The binder covered a surface of ThiS, a thiamine biosynthesis protein from Aquabacterium, made up of a short helix bearing acidic and nonpolar side chains, the loop after it, and a neighbouring strand. Every structure and every effect on binding described here was inferred by computation, and none was observed in an experiment.

Target sequence: MPASAGGRHPFTRQDHVMSHSDELTIHTDRGPLTLRAGSTLADAVDLVLAGTDRDPASVATAVNGGFVPRDARARHVLADGDAVLCFSPITGG

Starting antibody Fv: VH: EVQLQQSGAELVKPGASVKLSCKASGYTSDDYTIYWVKQRPGQGPEWIGEIYHGDGETKFNEKFKSKATLTVDKSSSTAYIQLSSLTSEDSAVYYCSSGNEKLRFAPIFYYWGQGTTLTVSS VL: DVVMTQTPKFLLVSAGDRVTITCKASQSIYKLLAWYQQKPGQSPKLLIYYLSSRATGVPDRFTGSGYGTDFTFTISAVQAEDLAVYFCQQYRKRPFTFGGGTKLEIK

Backbone model:
Amino acid sequence: MPASAGGRHPFTRQDHVMSHSDELTIHTDRGPLTLRAGSTLADAVDLVLAGTDRDPASVATAVNGGFVPRDARARHVLADGDAVLCFSPITGG
Amino acid sequence: EVQLQQSGAELVKPGASVKLSCKASGYTSDDYTIYWVKQRPGQGPEWIGEIYHGDGETKFNEKFKSKATLTVDKSSSTAYIQLSSLTSEDSAVYYCSSGNEKLRFAPIFYYWGQGTTLTVSS
Amino acid sequence: DVVMTQTPKFLLVSAGDRVTITCKASQSIYKLLAWYQQKPGQSPKLLIYYLSSRATGVPDRFTGSGYGTDFTFTISAVQAEDLAVYFCQQYRKRPFTFGGGTKLEIK
């Protein structure tokens, strides 16, 4: 990869594009996933389930061992190193 | 840097079979998928199927299940698509594509080979 | 199968114009959409994945937005080298499917 994001950009545009790290890595049951800073649990769930038969509404989620309800996913901002698990709901069986 | 190098153009007769190759370099592990894509002139690409380099597991678009066979040779890091019972409808550019290691399980067509043109002509 | 309907099929614009291309999915794909550029005689090149994330080396004049079934790709100020066909593609469900493409020509 080039030394900086958007390697053909002018220096001043580089200040806006990412002269510093704008990425975080989380750990999921499908392995590590690199996301933009500011990504939410909803974003991680979308990507973990991409290409599968499973739907975000059909899974339960936990971050660092703490349950996060489906309606909170879009506002749950992830941090670098977070452990994200998707699993079958107990009642949904 | 990941690169995908595809085999050269093919001119074949109807009813024949052909085997096209895609050599991958620049990956740090066996944990990647090679996707195969068909594109006819003036049309959008069509996903044919994919093969996981690590164990050779395949998945197919139902449209292509009886047309295409996917294999890998791990020793050469080369994926193959064999197309059988060729007709003029199989004339197209065939691309291989693969994912980025930071997004390894997401089926994103990040890297592309240069394409192989297949012409099926009587 | 998820059907991706892309509009318009053709655009003729001047350098510096703002370009907008729309894709509609036949069912929700959340944000699992990519946009590709294919210049004449070349393979597709990934521009944007996961709705709005730019691939390495892609200029910031290329942006994506939307959610669910309605998606927009924008070039904020078109340059001559942007002459290409542009495709959307969903990767929520197999078979992965592409839009029909938008051919962009520059006056």

Heavy-chain residues carry the prefix H: and light-chain residues L:, while target residues have none. Numbering runs sequentially along each chain rather than following an antibody scheme. At the start, CDR-H3 lay along the strand near P32 to T34, CDR-L1 and CDR-L2 faced the helix around D43 to L47, and CDR-L3 met the loop around G51.

## Variant 1: L:Y30R and L:S53D

In CDR-L1, L:Y30 hydrogen-bonded to D55 and rested against P56. In CDR-L2, L:S53 only grazed R36. The variant was a better predicted binder and became the running best.

L:R30 kept the P56 contact and formed a salt bridge with D46, while L:D53 formed one with R36. These matched charges probably outweighed the hydrogen bonds L:R92 lost to the T52 and R54 backbone, though neither swap was tested alone.

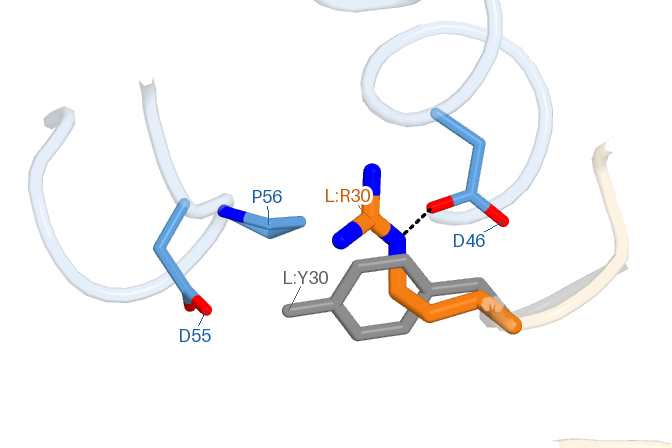
L:Y30R is shown with target D46, D55 and P56, with the old side chain gray, the new one orange and target residues blue. In every panel, a dashed line is a polar contact in that particular model; the text follows the consensus of the predictions, so the two can differ.

## Variant 2: H:P107L and L:Y50N

H:P107 in CDR-H3 sat against A50. L:Y50 in CDR-L2 lay across D43, D46 and L47, hydrogen-bonding to the aspartates. Swapping them gave a far poorer predicted binder.

H:L107 held no stable contact, L:N50 hardly reached L47, and L:Y91 came away from A50. Asparagine can hydrogen-bond but was probably too short to stand in for tyrosine, and losing proline's rigidity may have added to the cost.

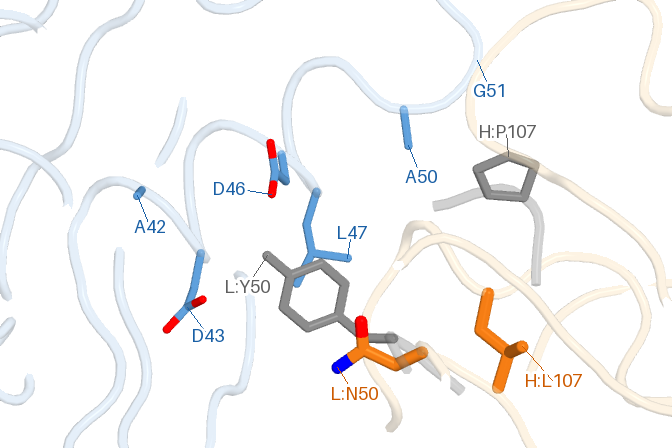
L:Y50N and H:P107L appear with target D43, D46, L47 and A50.

## Variant 3: L:Y50E, L:D53H and L:R94F

L:Y50 gripped the helix, L:D53 paired with R36, and L:R94 in CDR-L3 hydrogen-bonded to the G51 backbone. This combination was a much poorer predicted binder.

L:E50 put a negative charge beside D43, where repulsion was likely. L:H53 hydrogen-bonded to R36 without a salt bridge, and L:F94, whose side chain cannot donate hydrogen bonds, only brushed G51. Packing on A50 and P56 also thinned, so several losses probably contributed.

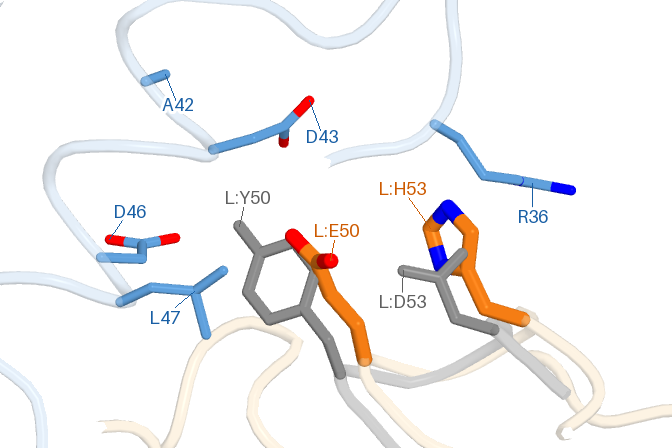
L:Y50E and L:D53H are drawn with target R36, D43, D46 and L47.

## Variant 4: L:R30K and L:S52T

L:R30 touched D46 and P56, whereas L:S52 in CDR-L2 had no lasting contact. The result was a poorer predicted binder.

L:K30 preserved the D46 salt bridge but left P56, and a salt bridge between L:R92 and D55 disappeared. L:T52 stayed clear of the target. Positive charge alone therefore seemed insufficient at L:30.

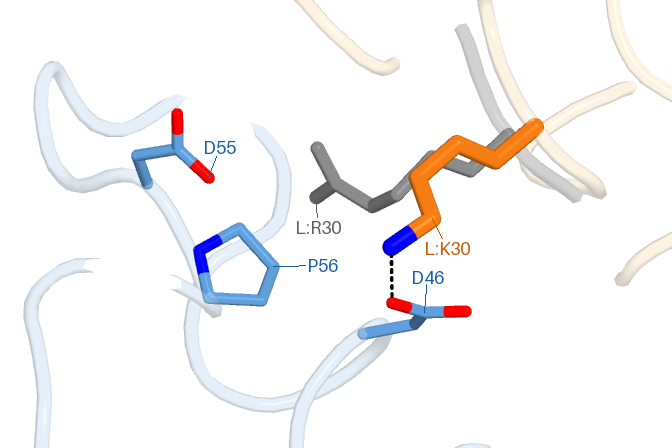
L:R30K is shown beside target D46, D55 and P56.

## Variant 5: L:R30K and L:Y50R

The same lysine swap, at the residue touching D46 and P56, came with arginine in place of the tyrosine bonded to D43 and D46. Together they made a far poorer predicted binder.

L:K30 behaved as before. Despite the acids nearby, L:R50 formed no salt bridge and settled against L35 and L47. The steeper drop than in variant 4 suggested that an opposite charge could not replace the tyrosine's fit.

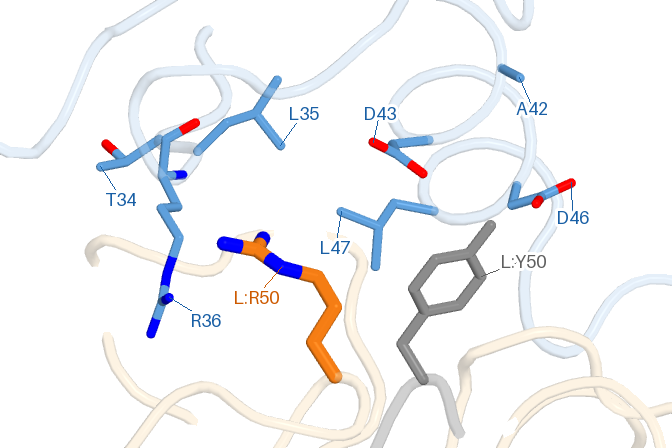
L:Y50R appears with target L35, D43, D46 and L47.

## Variant 6: L:Y50L and L:S52G

L:Y50 supplied both packing and hydrogen bonds on the helix, while L:S52 made no steady contact. Against the running best, this was a poorer predicted binder.

L:L50 kept only L47, and L:G52 skimmed R36. Leucine suited the nonpolar part of the site, but it offered the aspartates no hydroxyl, which probably explained the decline.

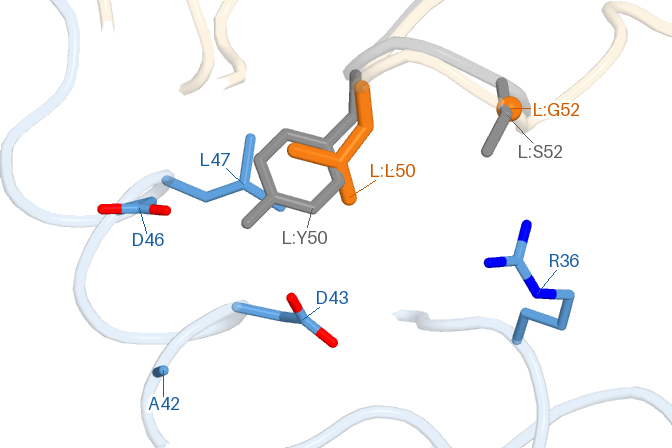
L:Y50L and L:S52G are drawn with target R36, D43, D46 and L47.

## Variant 7: L:R30P and L:D53G

L:R30 formed a salt bridge with D46, and L:D53 with R36. A poorer predicted binder resulted.

L:P30 merely leaned on D46, and L:G53 scarcely met R36. L:R92 traded its D55 salt bridge for a hydrogen bond to the R54 backbone. The likely problem was that charge pairs were removed with little to replace them.

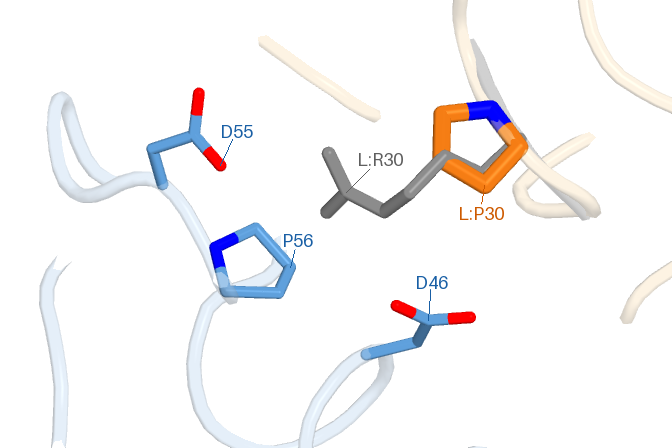
L:R30P is shown with target D46, D55 and P56.

## Variant 8: L:Y91G and L:F96L

In CDR-L3, L:Y91 touched A50 and made a backbone-to-backbone hydrogen bond with G51, while L:F96 rested on G51. The variant was about as good a predicted binder as the running best, which stayed in place.

L:G91 retained the backbone bond, which needs no side chain, and L:L96 fell out of contact. The packing of these rings apparently contributed little.

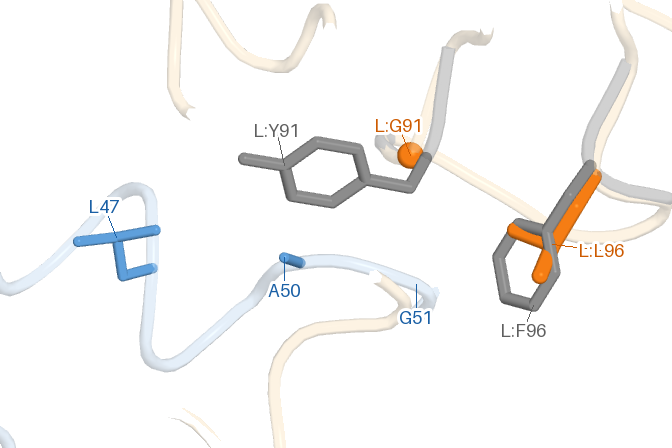
L:Y91G and L:F96L appear with target L47, A50 and G51.

## Variant 9: L:L32A and L:Y50E

L:L32 in CDR-L1 lay against D46 and A50, next to the stretch of helix held by L:Y50. This pair of swaps produced a poorer predicted binder.

L:A32 no longer reached the target, and L:E50 touched only L47. L:R92 gained backbone partners but released D55. Lost packing and the missing tyrosine hydrogen bonds were the probable costs.

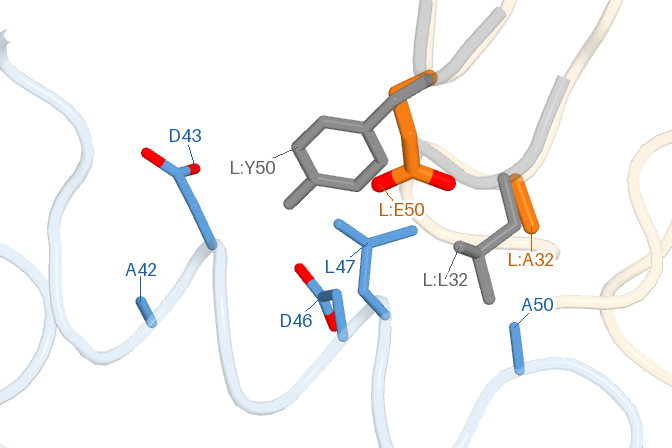
L:Y50E and L:L32A are drawn with target D43, D46, L47 and A50.

## Variant 10: L:R30H and L:D53I

The residues paired by charge with D46 and R36 were swapped for histidine and isoleucine. The design came out a poorer predicted binder.

L:H30 hydrogen-bonded to D46 and still touched P56, while L:I53 lay against R36. Both stayed in contact, but these modest interactions evidently did not repay the salt bridges.

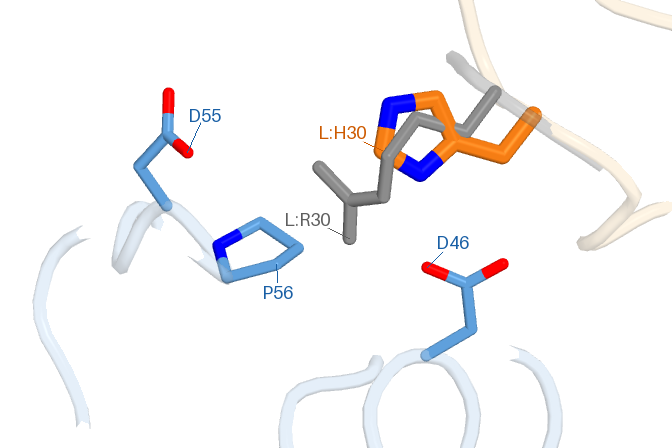
L:R30H is shown beside target D46, D55 and P56.

## Variant 11: H:F105L, L:R30Y and L:L32V

H:F105 in CDR-H3 nestled against the target's R30, L33 and V48. L:R30 touched D46 and P56, and L:L32 touched D46 and A50. The variant proved a better predicted binder and took over as the running best.

H:L105 kept only R30, adding a hydrogen bond through its backbone, and L:V32 kept D46. The restored L:Y30 spread over D46, D55 and P56 and hydrogen-bonded to D55. L:R92 exchanged its D55 salt bridge for hydrogen bonds to the backbone of L49, T52 and R54. A closer fit to this loop may have outweighed the losses, including the backbone bond from H:K102 to T34, but no single swap could be credited.

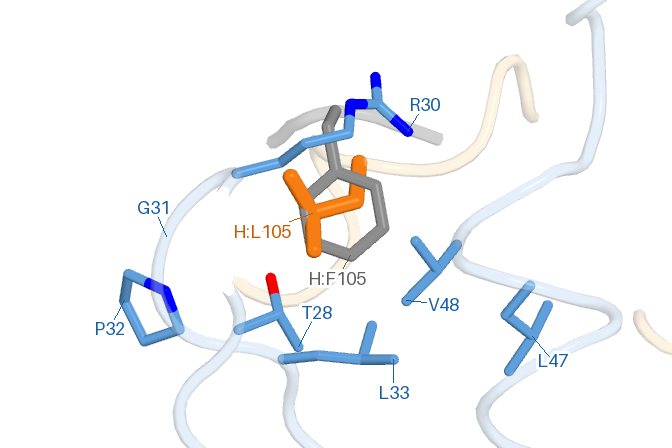
H:F105L appears with target R30, L33 and V48.

## Variant 12: L:S52P and L:D53L

L:S52 now grazed R36, and L:D53 held its salt bridge there. The swaps yielded a far poorer predicted binder.

L:P52 also grazed R36, L:L53 lay against it without a charge pair, and L:Y30 lost its packing on D55. Proline may have strained CDR-L2, but the contacts alone did not explain so large a fall.

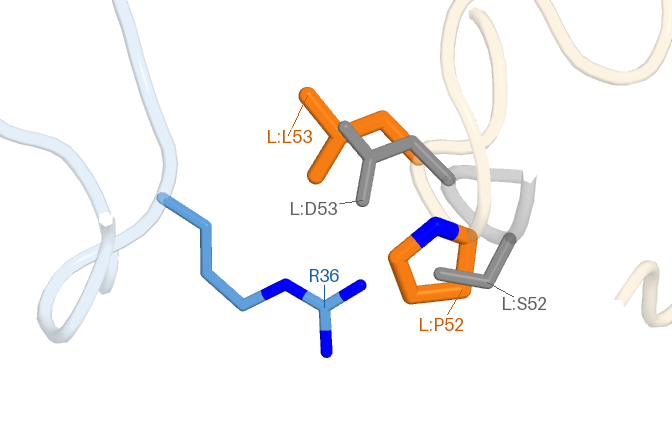
L:D53L and L:S52P are drawn with target R36.

## Variant 13: H:G54E, H:I108D and L:R92K

Neither H:G54 in CDR-H2 nor H:I108 in CDR-H3 steadily touched the target. L:R92 hydrogen-bonded along the backbone from L49 to R54. This was a much poorer predicted binder.

The new acids found no partners. L:K92 kept G51 and R54 but lost L49 and T52, probably because lysine lacks arginine's broad spread of hydrogen-bond donors. The H:K102 salt bridge with E23 and packing on A50 also vanished, so the heavy-chain swaps may have disturbed CDR-H3.

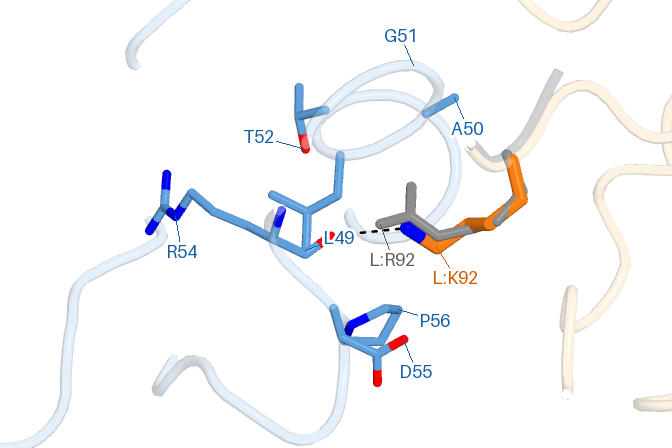
L:R92K is shown with target L49, G51, T52 and R54.

## Variant 14: H:R104S, L:Y30F and L:R92Y

H:R104 in CDR-H3 barely met P32, L:Y30 hydrogen-bonded to D55, and L:R92 held the loop backbone. The outcome was a far poorer predicted binder.

H:S104 gained hydrogen bonds to the G31 and P32 backbone. However, L:F30, lacking the hydroxyl, kept only P56, and L:Y92 kept only the backbone bond to G51. The weakened hold on the loop probably dominated.

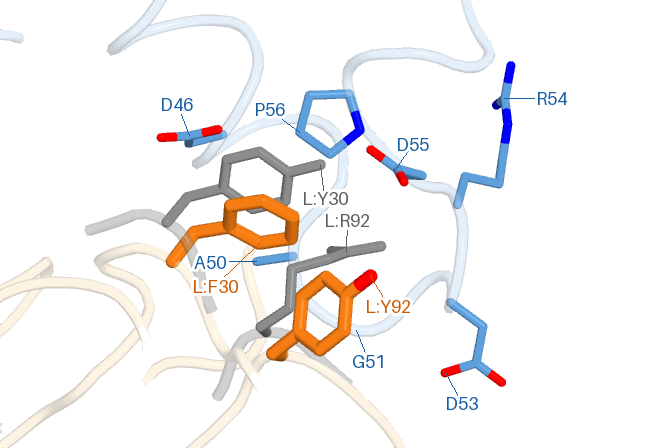
L:R92Y and L:Y30F appear with target G51, R54, D55 and P56.

## Variant 15: H:A106V and L:D53W

H:A106 in CDR-H3 lightly touched L47 and A50, and L:D53 paired with R36. The variant was a better predicted binder and became the running best.

H:V106 packed against L47, while L:W53 covered L35, R36 and L47. The backbone of L:R54 gained a hydrogen bond to R36, and H:K102 recovered its backbone bond to T34. Tryptophan's large ring reached nonpolar surface that isoleucine and leucine had missed, which may have repaid the lost salt bridge, though valine's share could not be separated.

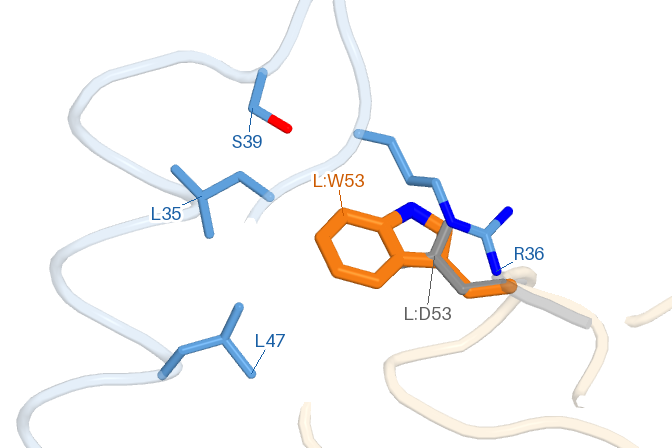
L:D53W is drawn with target L35, R36, S39 and L47.

## What the target wants from a binder

Variant 15 was the overall best, a far better predicted binder than the start, with a confidently modelled interface. It differed from the start by H:F105L, H:A106V, L:L32V and L:S53W, with L:30 back at tyrosine.

Final sequence: VH: EVQLQQSGAELVKPGASVKLSCKASGYTSDDYTIYWVKQRPGQGPEWIGEIYHGDGETKFNEKFKSKATLTVDKSSSTAYIQLSSLTSEDSAVYYCSSGNEKLRLVPIFYYWGQGTTLTVSS VL: DVVMTQTPKFLLVSAGDRVTITCKASQSIYKVLAWYQQKPGQSPKLLIYYLSWRATGVPDRFTGSGYGTDFTFTISAVQAEDLAVYFCQQYRKRPFTFGGGTKLEIK

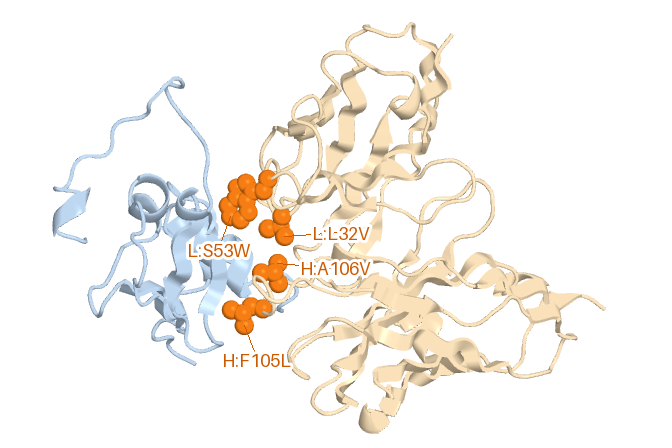
The whole final complex is shown with the target pale blue, the binder pale orange and side chains that differ from the start as orange spheres.

The predictions favored tyrosine at L:50, whose ring and hydroxyl together matched D43, D46 and L47, and arginine at L:92 to bond with the loop backbone. At L:30 they favored a residue combining P56 packing with a polar contact: tyrosine toward D55, or arginine toward D46. L:53 did best with tryptophan spanning L35, R36 and L47, alongside valine at H:106, or otherwise with aspartate facing R36. The salt bridges from H:K102 to E23 and L:K31 to D43 were retained but never tested directly, and the rings at L:91 and L:96 seemed dispensable.

Since swaps always came in groups, these preferences remain inferences. The predictions argued against replacing L:Y50 or L:R92, placing an acid beside D43, and giving up the R36 salt bridge for a side chain too small to reach the leucines nearby.